Reshaping a minibinder against a rubredoxin-like domain

The starting design was a 90-residue minibinder that laid two helices against a bacterial rubrerythrin rubredoxin-like domain-containing protein.

Target: MMYKCSRCGYVHWMSELPENCPYCHAGQEAMLSLGEEECRKIEHSLPENETLVNVLAKLNEISYELENIFEEDHSVIFDTLFKNTVEMTQMIKAELENKFKAGCWG

Starting binder: SSEEARALELNFRKSRLAVKLKILEAMDDPSEESREDLRRSLRGHKKVLRASIRAINRLIRELEESGSDPEVVEELKELRQQIEEFIEQL

Predicted structure:
Amino acid sequence: MMYKCSRCGYVHWMSELPENCPYCHAGQEAMLSLGEEECRKIEHSLPENETLVNVLAKLNEISYELENIFEEDHSVIFDTLFKNTVEMTQMIKAELENKFKAGCWG
Amino acid sequence: SSEEARALELNFRKSRLAVKLKILEAMDDPSEESREDLRRSLRGHKKVLRASIRAINRLIRELEESGSDPEVVEELKELRQQIEEFIEQL
């Protein structure tokens, strides 16, 4: 039995519900049971979601590394690299929002 | 059963994914409000994961008593260890 938080889309895969959604803190009443097709869709999406979040974490590390040179005089390539890294981060965040809206996050 | 073990595995993967994302969100906004939100979420996920460990222990006991599915029992023991290690990092 799978439940989904109606506020934030967090999915809970156990029948014992927590007192609150651990992601957004909504009360237990926000946890709605899912039908079989919804469960299959969320389960199918998990590898993609894991990959997106892992790539997002790596991009965050790259951004922090690039910021180290900004205190110094530096060539424009570093500004370009940072801008592109931020753009990729925004692409992933937008895709995660789309997955929330489509019921593919969880 | 095998289906229950898979549900427990998926629950762990979902909880782990949500924790990773919440941490990244907190890094993007290092405010006190954001840090409090992260701390509350970590406590919530620890509670969920401890409940998962209890469910795993019950399932292992049931399968061992019936002599059923020794491969599933080993998978559950491995999953329990992964969850315990993850909780320690939180």

The binder's first helix ran past the target's Trp13, Tyr10, Tyr23 and Trp105, and along a helical face bearing Glu43, Glu50 and Val53. Its second helix covered the target's loop around Pro22 and His25. All structures and effects on binding here were computed, not measured. Each step mutated the binder, starting from the working design, the best found so far.

The first step put valine in place of Leu10, isoleucine in place of Gly44, methionine in place of His45 and tyrosine in place of Ser52, and was predicted to be strongly deleterious. Val10 lost the target's Glu43, and Met45 left its Tyr10 and Pro22, which Ile44 now touched. Tyr52 found no lasting partner. The whole binder shifted, perhaps because of the bulk added where glycine had been.

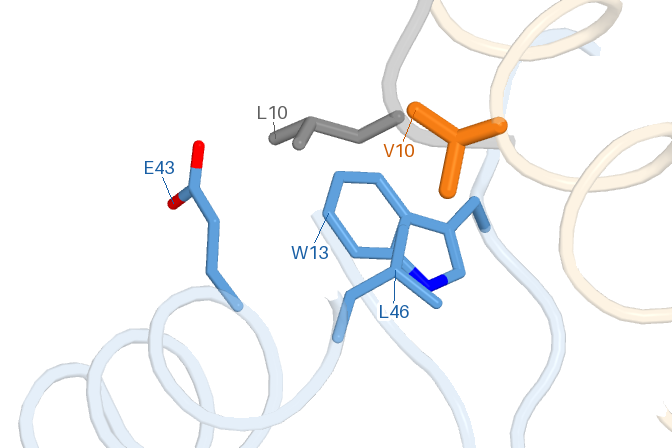
Valine in place of Leu10 near the target's Trp13 and Glu43, with the old side chain gray, the new one orange and target residues blue. Here and below, any dashes link polar atoms that lie close in one sampled model; only those that persist from model to model count as bonds in the text.

Isoleucine in place of Val48, on the second helix, was predicted to be neutral. The larger side chain kept the target's Pro18 and Pro22 but lost His12, and the mutation was not retained.

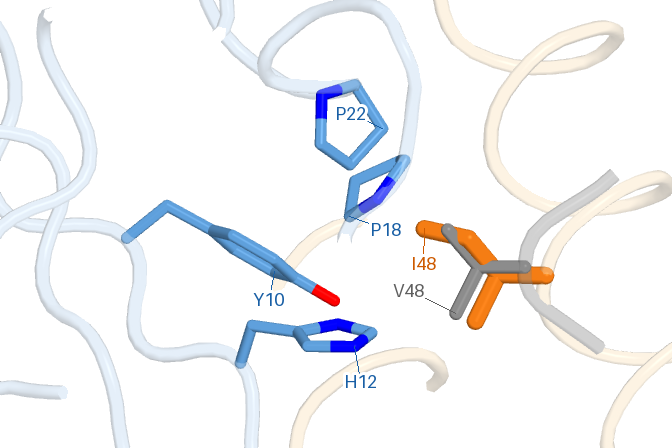
Isoleucine in place of Val48, with the target's His12, Pro18 and Pro22.

Glutamate in place of Lys14, on the first helix, was predicted to be beneficial and entered the working design. Lysine had reached the target's Trp13, Leu46 and Gly106, hydrogen bonding to the last one's backbone. Glutamate lay against the target's Tyr10, Val11 and Trp13 instead. A long, positive side chain may have suited this largely nonpolar patch poorly.

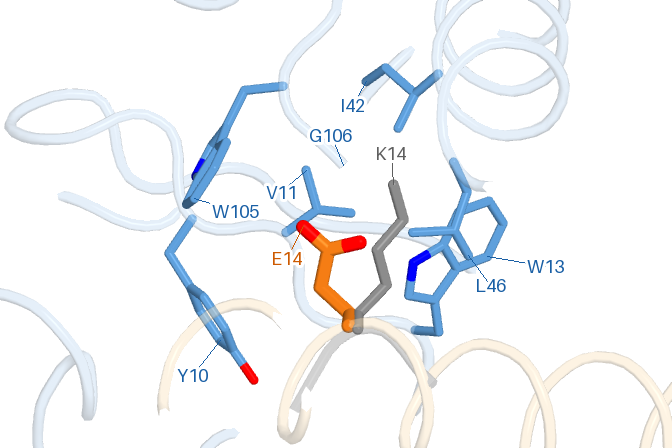
Glutamate in place of Lys14, with the target's Tyr10, Val11, Trp13, Leu46 and Gly106.

Next came methionine in place of Arg13 and arginine in place of Ser15, a pair predicted to be strongly deleterious. Arg15 gained hydrogen bonds to the target's Tyr10 and Val11 backbone, but uncharged Met13 gave up the salt bridge to its Glu50 and only grazed Leu46. That loss may have outweighed the gains.

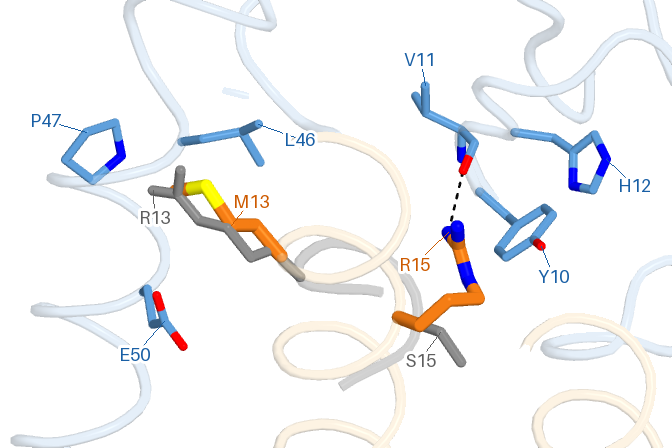
Methionine in place of Arg13 and arginine in place of Ser15, with the target's Tyr10, Val11, Leu46 and Glu50.

With valine in place of Glu14 and asparagine in place of Asp37, the predicted effect was neutral, and the working design stayed. Val14 nestled among the target's Tyr10, Trp13, Leu46 and Trp105, while Asn37 preserved the hydrogen bond to its His25. Neither position appeared to require a negative charge.

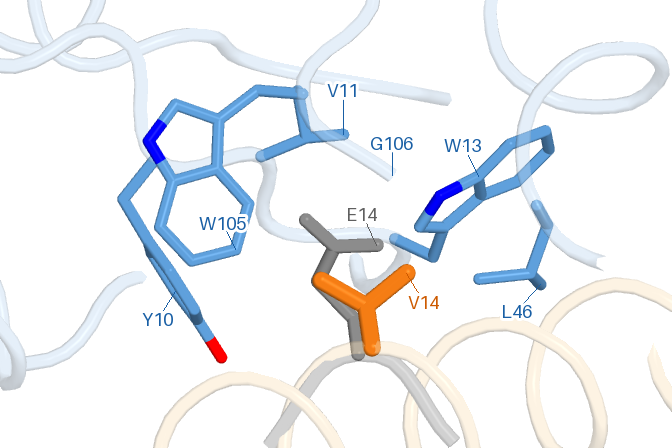
Valine in place of Glu14, with the target's Tyr10, Trp13, Leu46 and Trp105.

The sixth step combined valine in place of Leu10, glycine in place of Asn11, isoleucine in place of Leu17 and methionine in place of Lys22. It was predicted to be deleterious. Ile17 touched more of the target's helix, but Val10 lost the target's Trp13, Gly11 lost its Met14, and Met22 made no hydrogen bond to its Tyr23 backbone. Glycine also tends to weaken helices, so several causes were plausible.

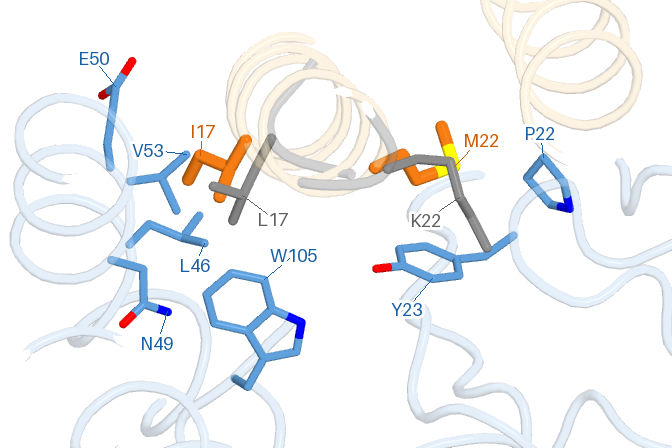
Isoleucine in place of Leu17 and methionine in place of Lys22, with the target's Tyr23, Val53 and Trp105.

Tyrosine in place of Ala18, together with serine in place of Leu21, was predicted to be deleterious. Tyr18 reached the target's Trp105 and hydrogen bonded to the backbone of its Gly9 and Val11. Ser21, however, scarcely met the target's Tyr23, Val53 and Trp105, a hydrophobic surface that leucine had covered.

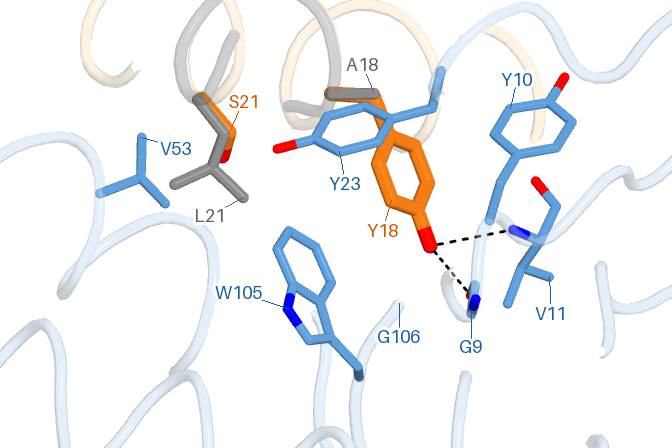
Tyrosine in place of Ala18 and serine in place of Leu21, with the target's Gly9, Tyr23, Val53 and Trp105.

The prediction was also deleterious for serine in place of Leu17, valine in place of Met27, serine in place of Asp37 and tyrosine in place of Ala51. Ser17 kept the target's Val53 but lost Asn49 and Trp105, and Ser37 no longer bonded to its His25. Val27 merely brushed the target. Tyr51 added contacts with the target's Met14 and Glu16, apparently too little to compensate.

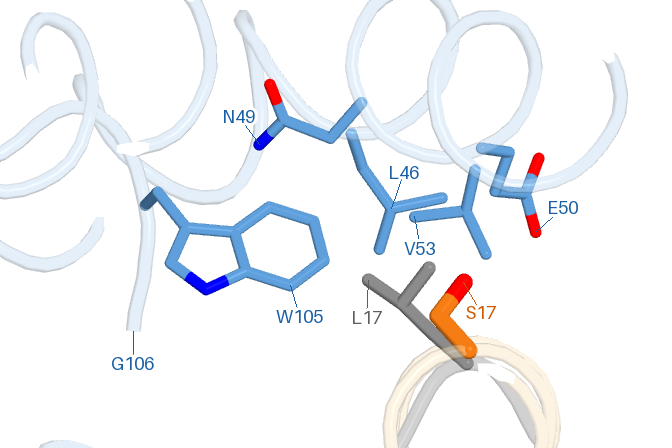
Serine in place of Leu17, with the target's Asn49, Val53 and Trp105.

Lysine in place of Arg16 and aspartate in place of Lys22 were jointly predicted to be deleterious. Lys16 did not maintain arginine's salt bridge to the target's Glu50. Asp22 still touched the target's Tyr23, but its carboxylate could not donate a hydrogen bond to the backbone there. The binder's Asp37 also lost its bond to the target's His25.

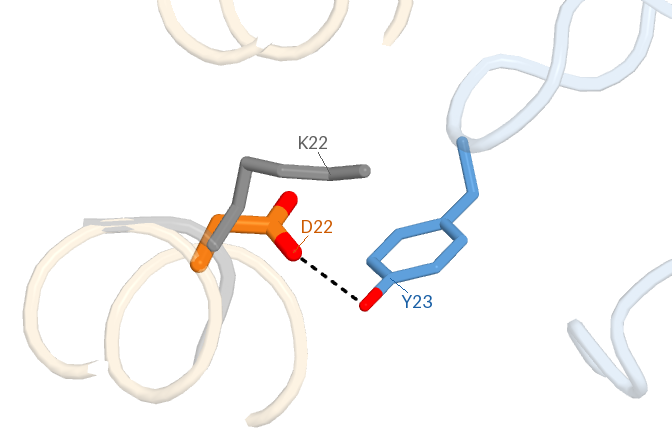
Aspartate in place of Lys22, beside the target's Tyr23.

The tenth step, valine in place of Leu10 with glutamate in place of Lys20, was predicted to be deleterious. This time Val10 kept the target's Trp13 and Glu43 and added Leu46. Glu20 stayed against the target's Val53 but lost the hydrogen bond to its Asn54, and brought negative charge to an already acidic helix.

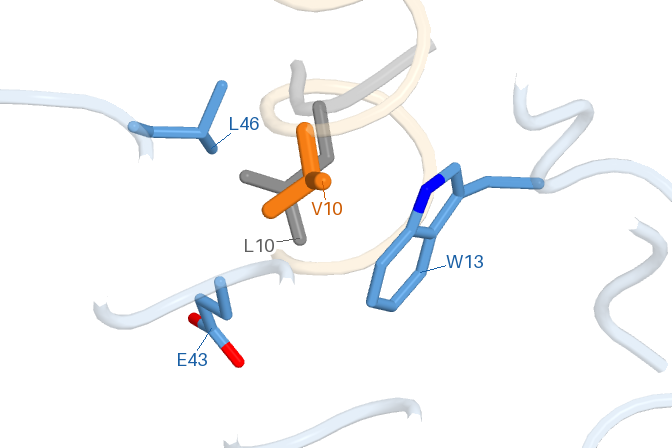
Valine in place of Leu10, with the target's Trp13, Glu43 and Leu46.

Threonine in place of Lys20, made alone, was predicted to be neutral and was set aside. It too kept the target's Val53 and lost Asn54. That hydrogen bond therefore seemed dispensable, pointing to glutamate's charge or to Val10 as the trouble in the previous step.

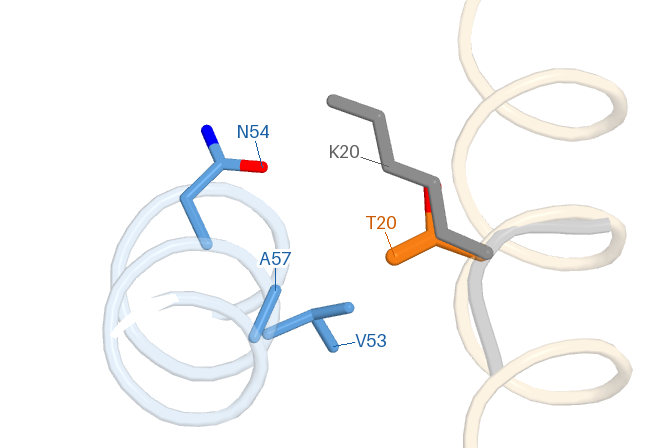
Threonine in place of Lys20, with the target's Val53 and Asn54.

Tyrosine in place of Ala18 returned, now with serine in place of Glu25. The pair was predicted to be beneficial, and both were carried forward. Where alanine had touched only the target's Tyr10 and Tyr23, tyrosine also hydrogen bonded to its Trp105 and the backbone of Cys8, Gly9 and Tyr10. Ser25 surrendered a hydrogen bond to the target's Tyr23. Tyrosine was the likelier source of the gain, suggesting that losing Leu21 had spoiled its earlier appearance.

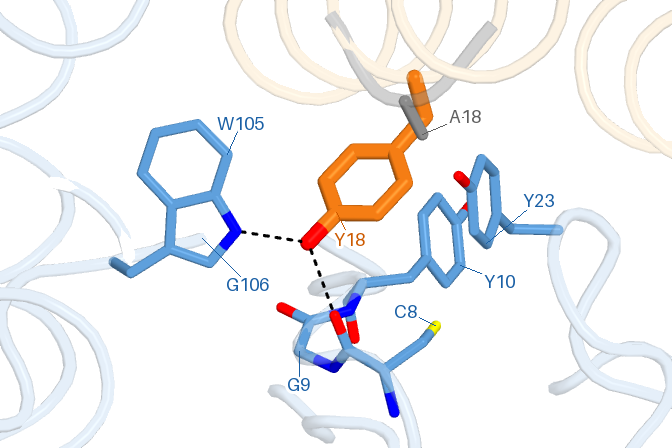
Tyrosine in place of Ala18, with the target's Cys8, Gly9, Tyr10, Tyr23 and Trp105.

A neutral prediction followed for glutamine in place of Ala51, which was not kept. Alanine had hardly reached the target's Met14, whereas glutamine rested against it and hydrogen bonded to Glu16. The binder's Ser52 lost the target's Met14 meanwhile, so the new contacts may have been partly a trade.

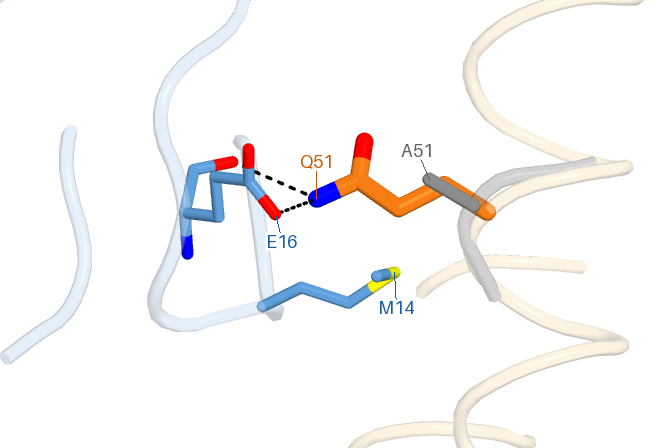
Glutamine in place of Ala51, with the target's Met14 and Glu16.

Tryptophan in place of Arg40 and methionine in place of Ser52 were predicted to be strongly deleterious. Trp40 still met the target's His25, Met52 still met its Met14, and the binder's Asn11 even gained hydrogen bonds. The contacts did not explain this result.

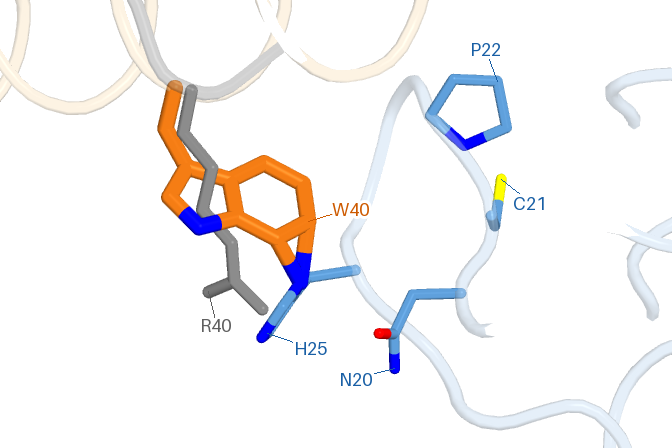
Tryptophan in place of Arg40, with the target's Pro22 and His25.

The fifteenth step introduced valine in place of Leu8, arginine in place of Glu14, isoleucine in place of Leu17 and phenylalanine in place of Lys22, with a predicted effect that was strongly deleterious. Val8 kept the target's Met14, and Ile17 exchanged its Asn49 for Glu50. Arg14 left the target's Tyr10 and Val11, Phe22 lacked the bond to its Tyr23 backbone, and the binder's Tyr18 lost its bonds to the target's Cys8 and Gly9. The polar network around the tyrosines seemed to have loosened.

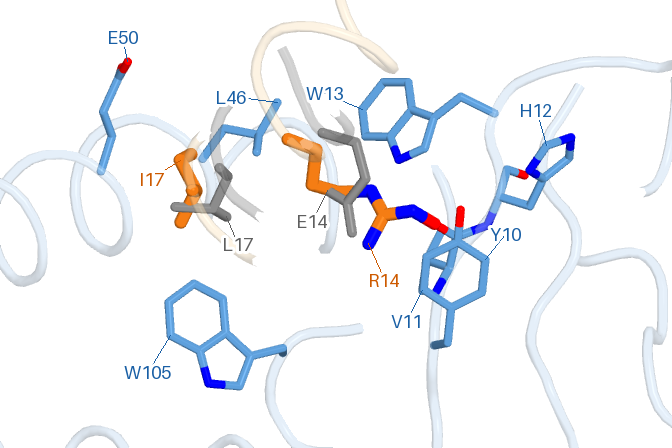
Arginine in place of Glu14 and isoleucine in place of Leu17, with the target's Tyr10, Val11, Trp13 and Trp105.

Lysine in place of Arg6 was predicted to be neutral, leaving the working design unchanged. Either positive side chain formed the salt bridge to the target's Glu43.

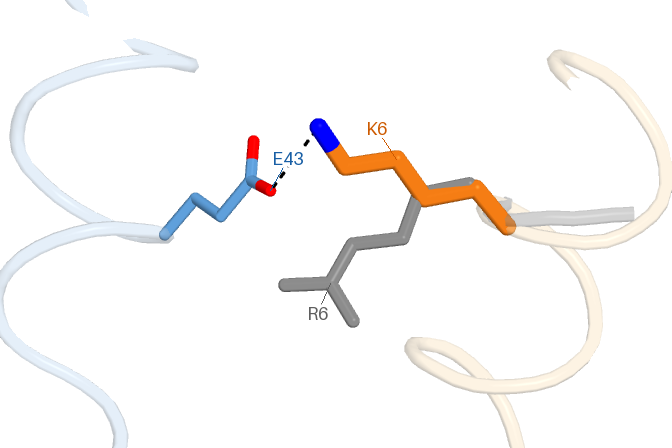
Lysine in place of Arg6, beside the target's Glu43.

Glutamine in place of Ala7, glutamate in place of Pro30, alanine in place of Ser34 and phenylalanine in place of His45 were together predicted to be beneficial, and all were kept. Phe45 retained the target's Tyr10 and Pro22 and added Tyr23, a natural setting for a nonpolar ring. Gln7 only skimmed the target, and Glu30 and Ala34 had no lasting contact. Phenylalanine was the likeliest contributor, though it was never tested alone.

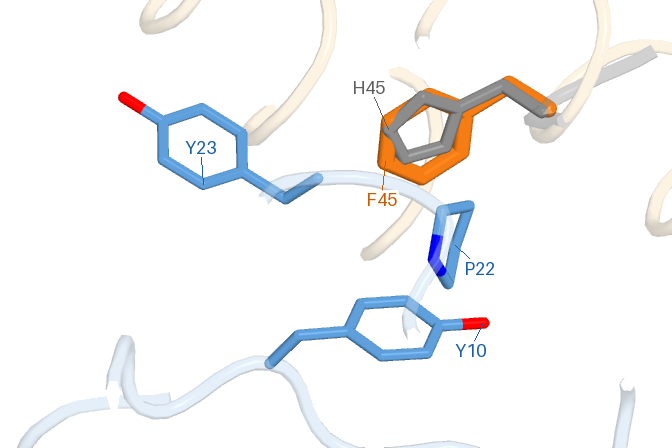
Phenylalanine in place of His45, with the target's Tyr10, Pro22 and Tyr23.

That was the best design overall, carrying Gln7, Glu14, Tyr18, Ser25, Glu30, Ala34 and Phe45. It was predicted to bind far better than the start, with a confidently modelled interface.

Final binder: SSEEARQLELNFRESRLYVKLKILSAMDDESEEAREDLRRSLRGFKKVLRASIRAINRLIRELEESGSDPEVVEELKELRQQIEEFIEQL

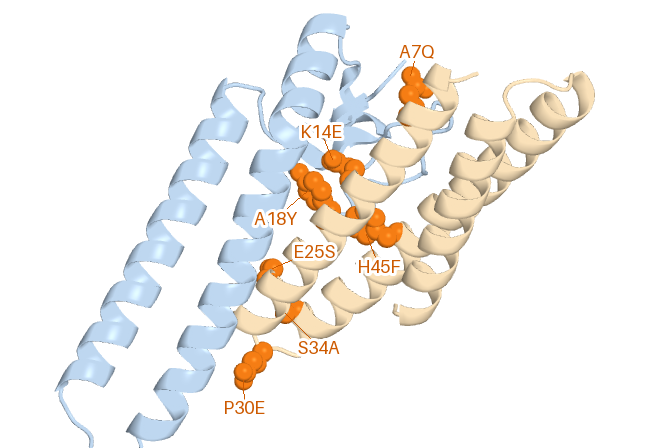
The final complex, with the target pale blue, the binder pale orange and side chains that differ from the start as orange spheres.

For this target, the predictions favored covering the aromatic patch of Tyr10, Tyr23 and Trp105. On the binder, that meant leucines at 17 and 21, phenylalanine at 45, and a tyrosine at 18 able to hydrogen bond to the target's backbone. Binder position 14 did better with glutamate than with lysine, and appeared to tolerate valine. Around this core, the favored designs kept positive residues at 6 and 13 facing the target's Glu43 and Glu50, Lys22 bonding to its Tyr23 backbone, and a hydrogen-bonding residue at 37 for its His25.

The predictions argued against serine at binder positions 17 or 21, long positive side chains at 14, and replacing Arg13 or Lys22. Valine at 10, glutamate at 20 and added bulk at 40, 44 or 52 were also suspect. Most of these warnings came from combined mutations, so the blame on any single residue remained an inference.